Nanobody mutations against a PARP catalytic domain-containing protein

The target is a PARP catalytic domain-containing protein from the Acinetobacter calcoaceticus/baumannii complex. Its site combines helices near the N-terminus and mid-chain with the C-terminal strand and neighbouring loops.

Target sequence: MYTQNDIQAYFEHLQNIDNSELNHPLYQNSNIFFHGTSLENYKKILKSGFKKEHSQFQACYFNKSIRISQKYAISKSETSPVLIAVNLDFIFSNEEYKEKYQLKDTDLKIHSDIPADKIIHVIYL

Starting nanobody: EVQLVESGGGLVQPGGSLRLSCAASDYTLSTSTVGWYRQAPGKGREFVAAITIFDMARYADSVKGRFTISRDNSKNTVYLQMNSLRAEDTAVYYCAARHRDDPEILYWGQGTQVTVSS

Structure prediction before any mutation:
């Protein structure tokens, strides 16, 4: 399990990395993905988790790319964008979810709600 | 005590350029989003630009293509390069750093005056 110092060091390491060169142990050893949104939406997600019904295709969307997730967050809020880091190991390790996700390049679409307790960190952009 | 100090303001002709600097003491700027805001006389403070801890910049529509925000972590400083300045850019410019753990808390500088006039 990663400590807060480990997570902070990971994000400091990522400040100058292109997505194509992600070699950090946190990234390599886990299914950590990002969701970019507004602070207002983040507060709702903290209470209810990620709800697939809030998207166009009844899915929750995540991205492995911090750069792409930041663009999405900024498009949702000029003044208070946030980047949410989630651990999605349970999606990839559980047969229940085998037919419920699609991963294409860095883009992950999951046809299931994601509980708030999968959130491991938030960055206020 | 966190302190942000802006510099580089002044008087410039329309079409000219200025580079603003925001240097921090007792605070590491690389760990938070840093933004520039401005306030013209008789108006509210408005967003100008911000740069995230991952060096992604965002801009108000009124300054896109003319202003560039950048960061030099080795100097603990954020810059605002302002080109093609116009009279409506006249304002006091403030640098602000968002608290890493509480998004409602912003650390503000005291401001630097930018005046665009013939």
């Amino acid at each position: 399990m990663y400590t807060q110092n480990d997570i902070q060091a990971y994000f400091e390491h990522l400040q100058n990395i292109d997505n194509s060169e992600l070699n950090h142990p946190l990234y390599q050893n886990s299914n950590i993905f990002f969701h970019g949104t507004s602070l207002e939406n983040y507060k709702k997600i903290l209470k209810s988790g990620f709800k697939k019904e809030h998207s166009q295709f009844q899915a929750c969307y995540f991205n492995k790319s911090i750069r792409i997730s930041q663009k999405y967050a900024i498009s949702k809020s000029e003044t208070s964008p946030v980047l949410i880091a989630v651990n999605l190991d349970f999606i990839f390790s559980n047969e229940e979810y085998k037919e419920k996700y699609q991963l294409k390049d860095t883009d992950l679409k999951i046809h299931s709600d994601i509980p708030a307790d999968k959130i491991i960190h938030v960055i206020y952009l | 005590e966190v302190q942000l100090v802006e510099s580089g303001g002044g008087l410039v002709q329309p079409g000219g350029s200025l580079r603003l600097s925001c240097a921090a003491s007792d605070y590491t700027l690389s760990t938070s989003t840093v933004g520039w805001y401005r306030q013209a006389p008789g108006k509210g403070r408005e967003f100008v630009a911000a740069i995230t801890i991952f060096d992604m910049a965002r801009y108000a529509d009124s300054v896109k293509g003319r202003f560039t925000i950048s960061r030099d972590n080795s100097k603990n400083t954020v810059y605002l390069q302002m080109n093609s300045l116009r009279a409506e850019d006249t304002a006091v410019y403030y640098c602000a750093a968002r608290h890493r753990d509480d998004p409602e808390i912003l650390y503000w500088g005291q401001g630097t005056q930018v005046t665009v006039s013939s």

All structures and effects here are computed, and none has been confirmed by experiment. Numbering runs sequentially along each chain. Mutations are always in the nanobody, and each mutant is built on and compared with the incumbent, the best design so far.

1. What do D55H in CDR2 and P103V in CDR3 do? The pair is predicted to be very harmful. D55 has no steady contact, while P103 rests against target L39 and Y124. Losing proline's rigidity may unsettle the loop, but the mutant has no reliable pose to show this.

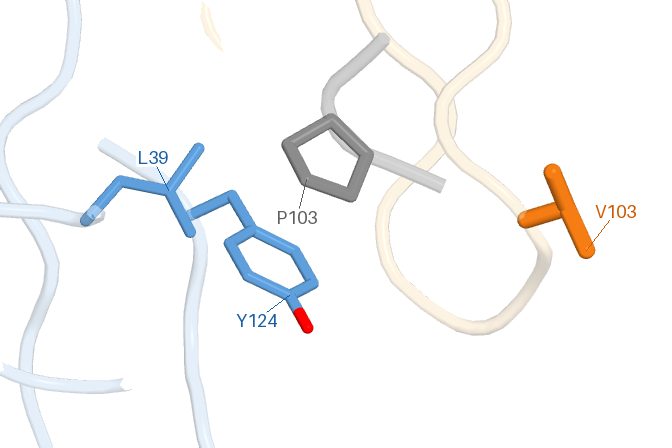
P103V overlaid on the earlier pose near target L39 and Y124, with the old side chain gray, the new one orange and target residues blue. Each close-up shows one of several predicted models, with close polar atoms joined by dashes; only those that persist from model to model count as bonds in the text.

2. How does F54M fare with D101A? Affinity is expected to fall sharply, and no dependable pose emerges. CDR3's D101 only grazes target Y124, but CDR2's F54 fills a largely hydrophobic patch including target F11, L14, I66, I123 and L125. Flexible methionine may fill it poorly.

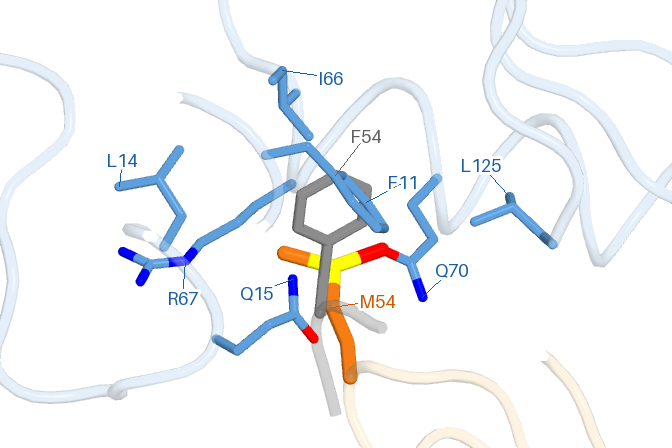
F54M near target F11, L14, I66 and L125.

3. What follows from T33K, I53R and E104L? They are predicted to be severely harmful, leaving the pose uncertain. CDR1's T33 hydrogen-bonds to the backbone of target Y124, I53 contacts target I123, and E104 pairs with target K43. Long, charged side chains at 33 and 53 plausibly suit this nonpolar stretch badly, and leucine cannot form the salt bridge.

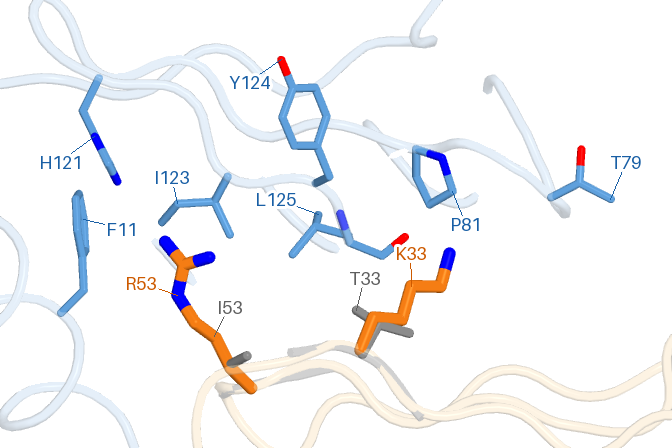
T33K and I53R overlaid on the earlier pose near target I123, Y124 and L125.

4. What about R100Y and D101S in CDR3? These are expected to enhance affinity, and the mutant becomes the incumbent. R100 only brushes the target, whereas Y100 lies against target Q8, F11 and I123 and hydrogen-bonds to the Q8 and Y124 backbones. S101, like D101, makes little contact. The ring's fit may outweigh lost contacts, including E104's salt bridge.

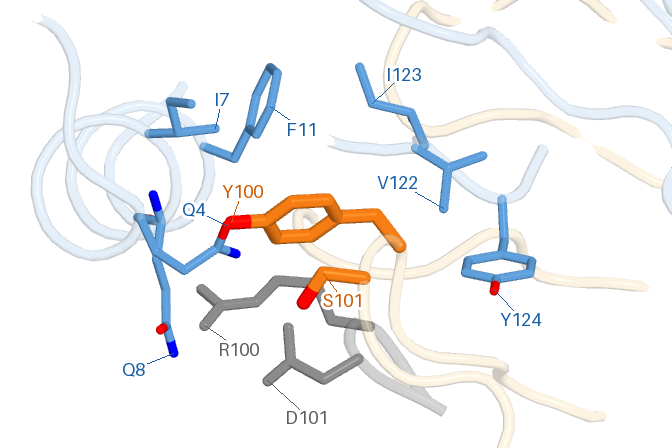
R100Y and D101S near target Q8, F11, I123 and Y124, with the old binder overlaid on the new pose.

5. How do T28I, R58F and P103E compare? A large loss of affinity is predicted, with no trustworthy pose. T28 has no steady contact, and P103 leans on target Y124. CDR2's R58 lies along target I74, E78 and P81 and hydrogen-bonds to the E78 and L125 backbones. Phenylalanine cannot donate such bonds, a plausible cost.

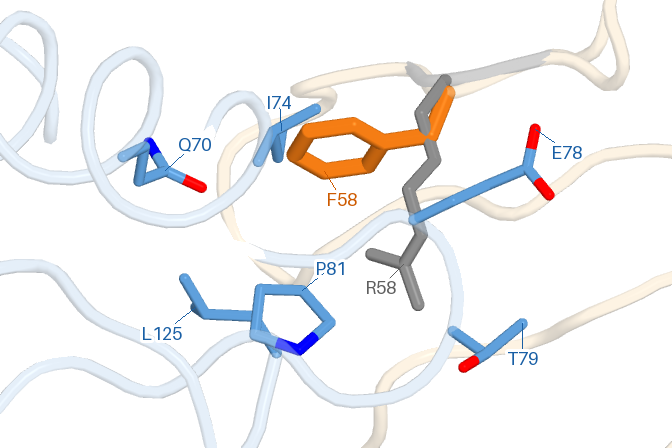
R58F overlaid on the earlier pose near target I74, E78, P81 and L125.

6. What happens with T31R and F54L? The combination is predicted to be helpful and is carried forward. CDR1's T31 has no steady partner, but R31 forms a salt bridge with target E12. L54 keeps target F11 and trades the ring's other contacts for target L14 and Q15. The charge pair may drive the gain, though neither mutation is tested alone.

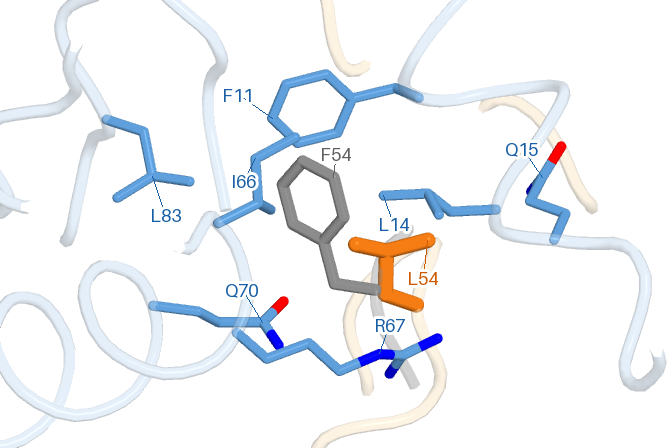
F54L near target F11, L14, Q15 and I66.

7. What is the effect of T52I with L54I? It is predicted to be strongly harmful, and no convincing pose remains. Isoleucine lacks the hydroxyl that suits T52's hydrogen bond to target Q70. At 54, branching next to the backbone may fit target F11 and L14 less well.

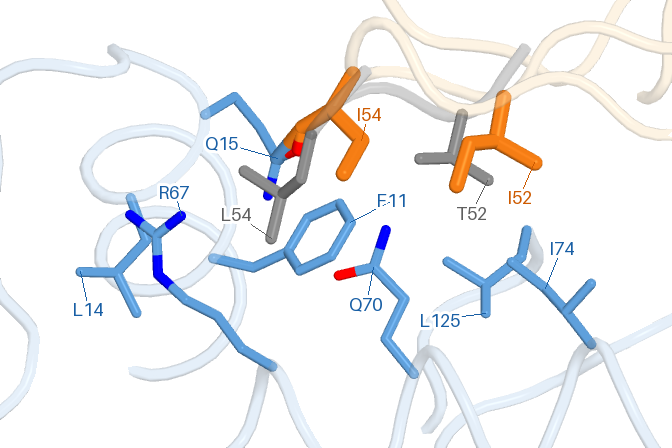
T52I and L54I near target F11, L14, Q70 and L125.

8. Where do M56Y and S101L lead? They are expected to reduce affinity. Y56 contacts the same target residues as M56, namely Q70, K71 and I74. L101 stays against target Q8 but lacks the hydrogen bonds S101 now makes to target Q8 and H121. Those losses, or L54's shift away from target F11, may be responsible.

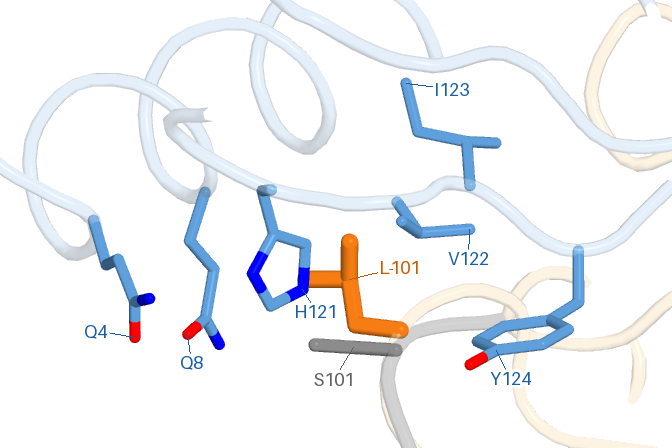
S101L near target Q8 and H121.

9. What comes of L54F, I105T and L106R? This mutant is predicted to be harmful. F54 reaches target I66, Q70 and L125 but gives up target F11 and Q15, and the Y100 and S101 hydrogen bonds to target E12 and Q8 disappear. CDR3 positions 105 and 106 have no steady contact before or after, so any effect there is presumably indirect.

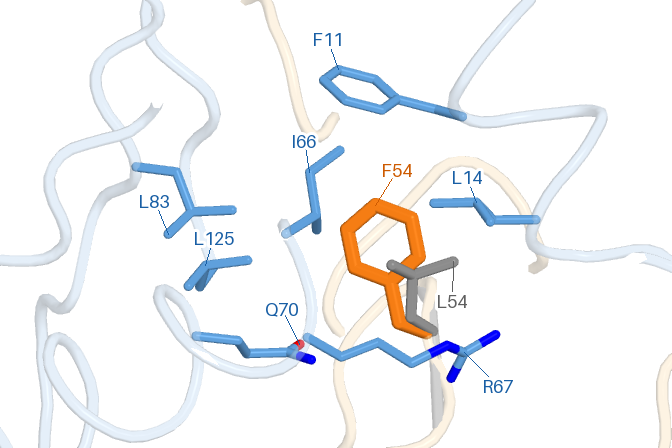
L54F near target F11, L14, I66, Q70 and L125.

10. How does L54I do alongside R58F? The pair is expected to reduce affinity greatly and yields no reliable pose. It changes the side chain against target F11, L14 and Q15 and removes arginine's hydrogen-bond donors. Both mutations appear in earlier harmful combinations, so neither can be singled out.

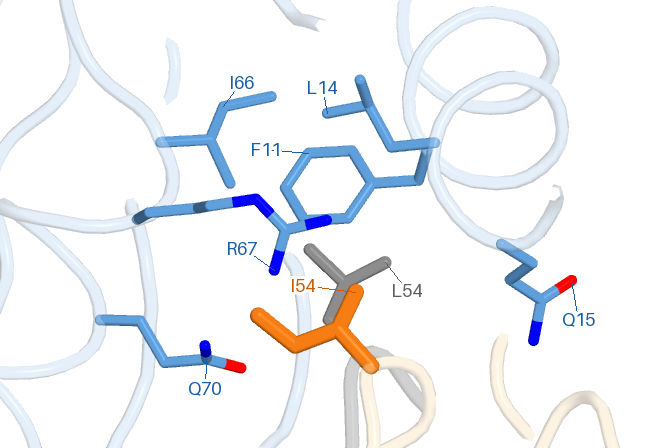
L54I overlaid on the earlier pose near target F11, L14 and Q15.

11. What do L54F, D55P and L106R bring? Predicted to be helpful, they give the new incumbent. F54 spans target F11, I66, Q70, I123 and L125, and its backbone hydrogen-bonds to target R67. P55 meets target I17, where D55 had no steady partner, and R106 makes no lasting contact. T33 and R98 gain hydrogen bonds to the target backbone. Comparison with mutant 9 points to adding proline, keeping I105, or both. Proline may steady CDR2.

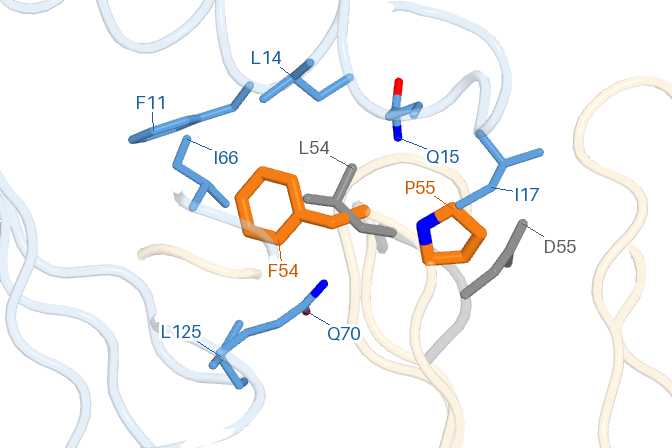
L54F and D55P near target F11, I17, I66, Q70 and L125.

12. What results from I53Q, F54I and S101H? Affinity is expected to drop steeply. Q53 makes more contact than I53, including a hydrogen bond to the backbone of target Y124, while H101, like S101, only skims that residue. However, I54 loses target I123 and L125, and R31's salt bridge breaks, perhaps outweighing the additions.

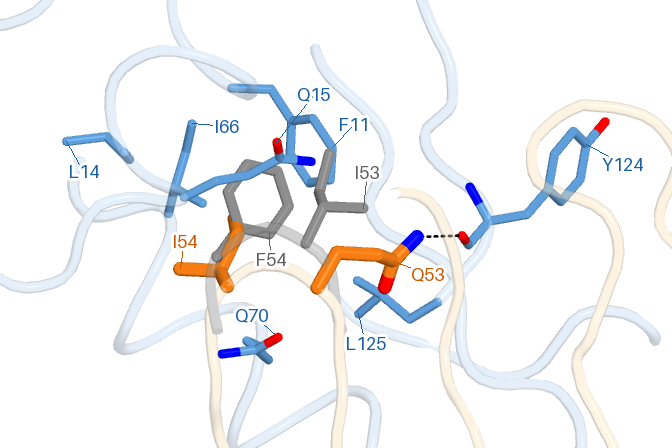
I53Q and F54I near target F11, Q15, I66, Y124 and L125.

13. What of T33E with S101I? These are predicted to be harmful. E33 still touches target L125 but loses threonine's hydrogen bond to its backbone, and R98 loses its bond to target T79. I101's new contact with target H121 apparently does not compensate.

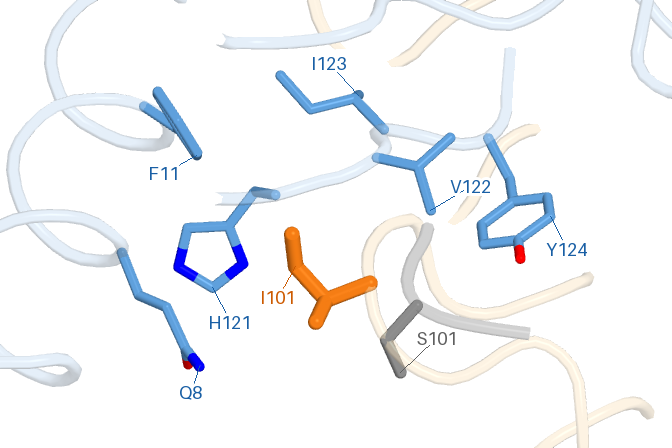
S101I near target H121 and Y124.

14. How do F54Y and R58Y perform? They are expected to reduce affinity substantially. Y54 retains only target F11 and I123, suggesting that its hydroxyl fits the patch poorly. Y58 keeps target I74 and the bond to the E78 backbone, but loses target P81 and the bond to L125.

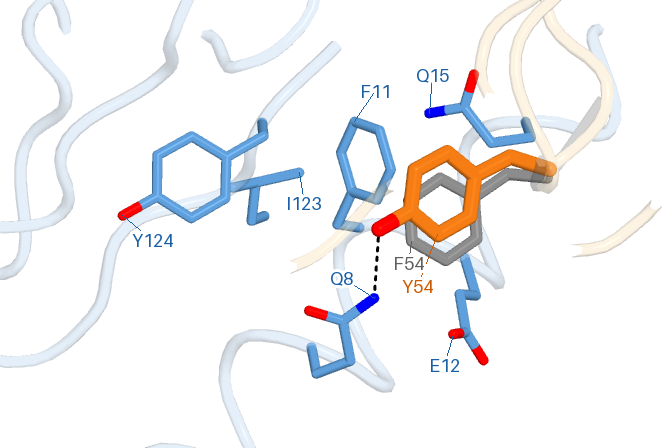
F54Y near target F11 and I123, with the old binder overlaid on the new pose.

15. What do R98T and P103E do in CDR3? The prediction is that they are very harmful, with no settled pose. Threonine is probably too short for R98's hydrogen bonds to the backbones of target T79 and L125. Glutamate puts a charge where proline rests on target Y124.

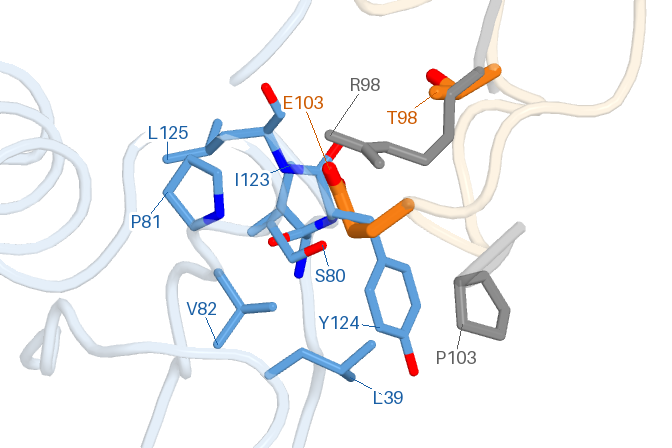
R98T and P103E overlaid on the earlier pose near target P81, Y124 and L125.

The best design is mutant 11, with a confidently modelled interface and much higher predicted affinity than the start. It carries T31R, D55P, R100Y, D101S and L106R, with F54 restored.

Final nanobody: EVQLVESGGGLVQPGGSLRLSCAASDYTLSRSTVGWYRQAPGKGREFVAAITIFPMARYADSVKGRFTISRDNSKNTVYLQMNSLRAEDTAVYYCAARHYSDPEIRYWGQGTQVTVSS

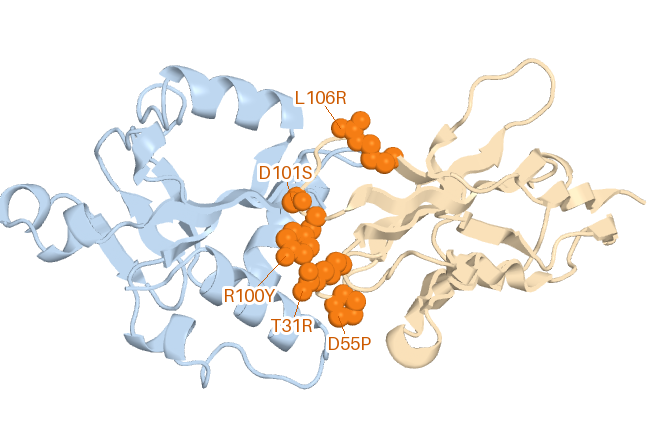
The final complex, with the target pale blue, the nanobody pale orange and side chains that differ from the start as orange spheres.

The predictions favor a hydrophobic side chain at nanobody position 54, against target F11 and its neighbours: phenylalanine beside P55, or leucine in an earlier setting. They also favor tyrosine at 100 near target Q8, a positive charge at 31 facing target E12, and arginines at 58 and 98 reaching the target backbone around E78, T79 and L125. Small hydroxyl-bearing residues suit 33, 52 and 101, while M56 and P103 supply nonpolar contacts.

The predictions disfavor isoleucine, methionine or tyrosine at 54, aromatics at 58, charges at 33, bulky residues at 101, and replacing R98 or P103. Every mutant combines mutations, so each of these preferences is an inference.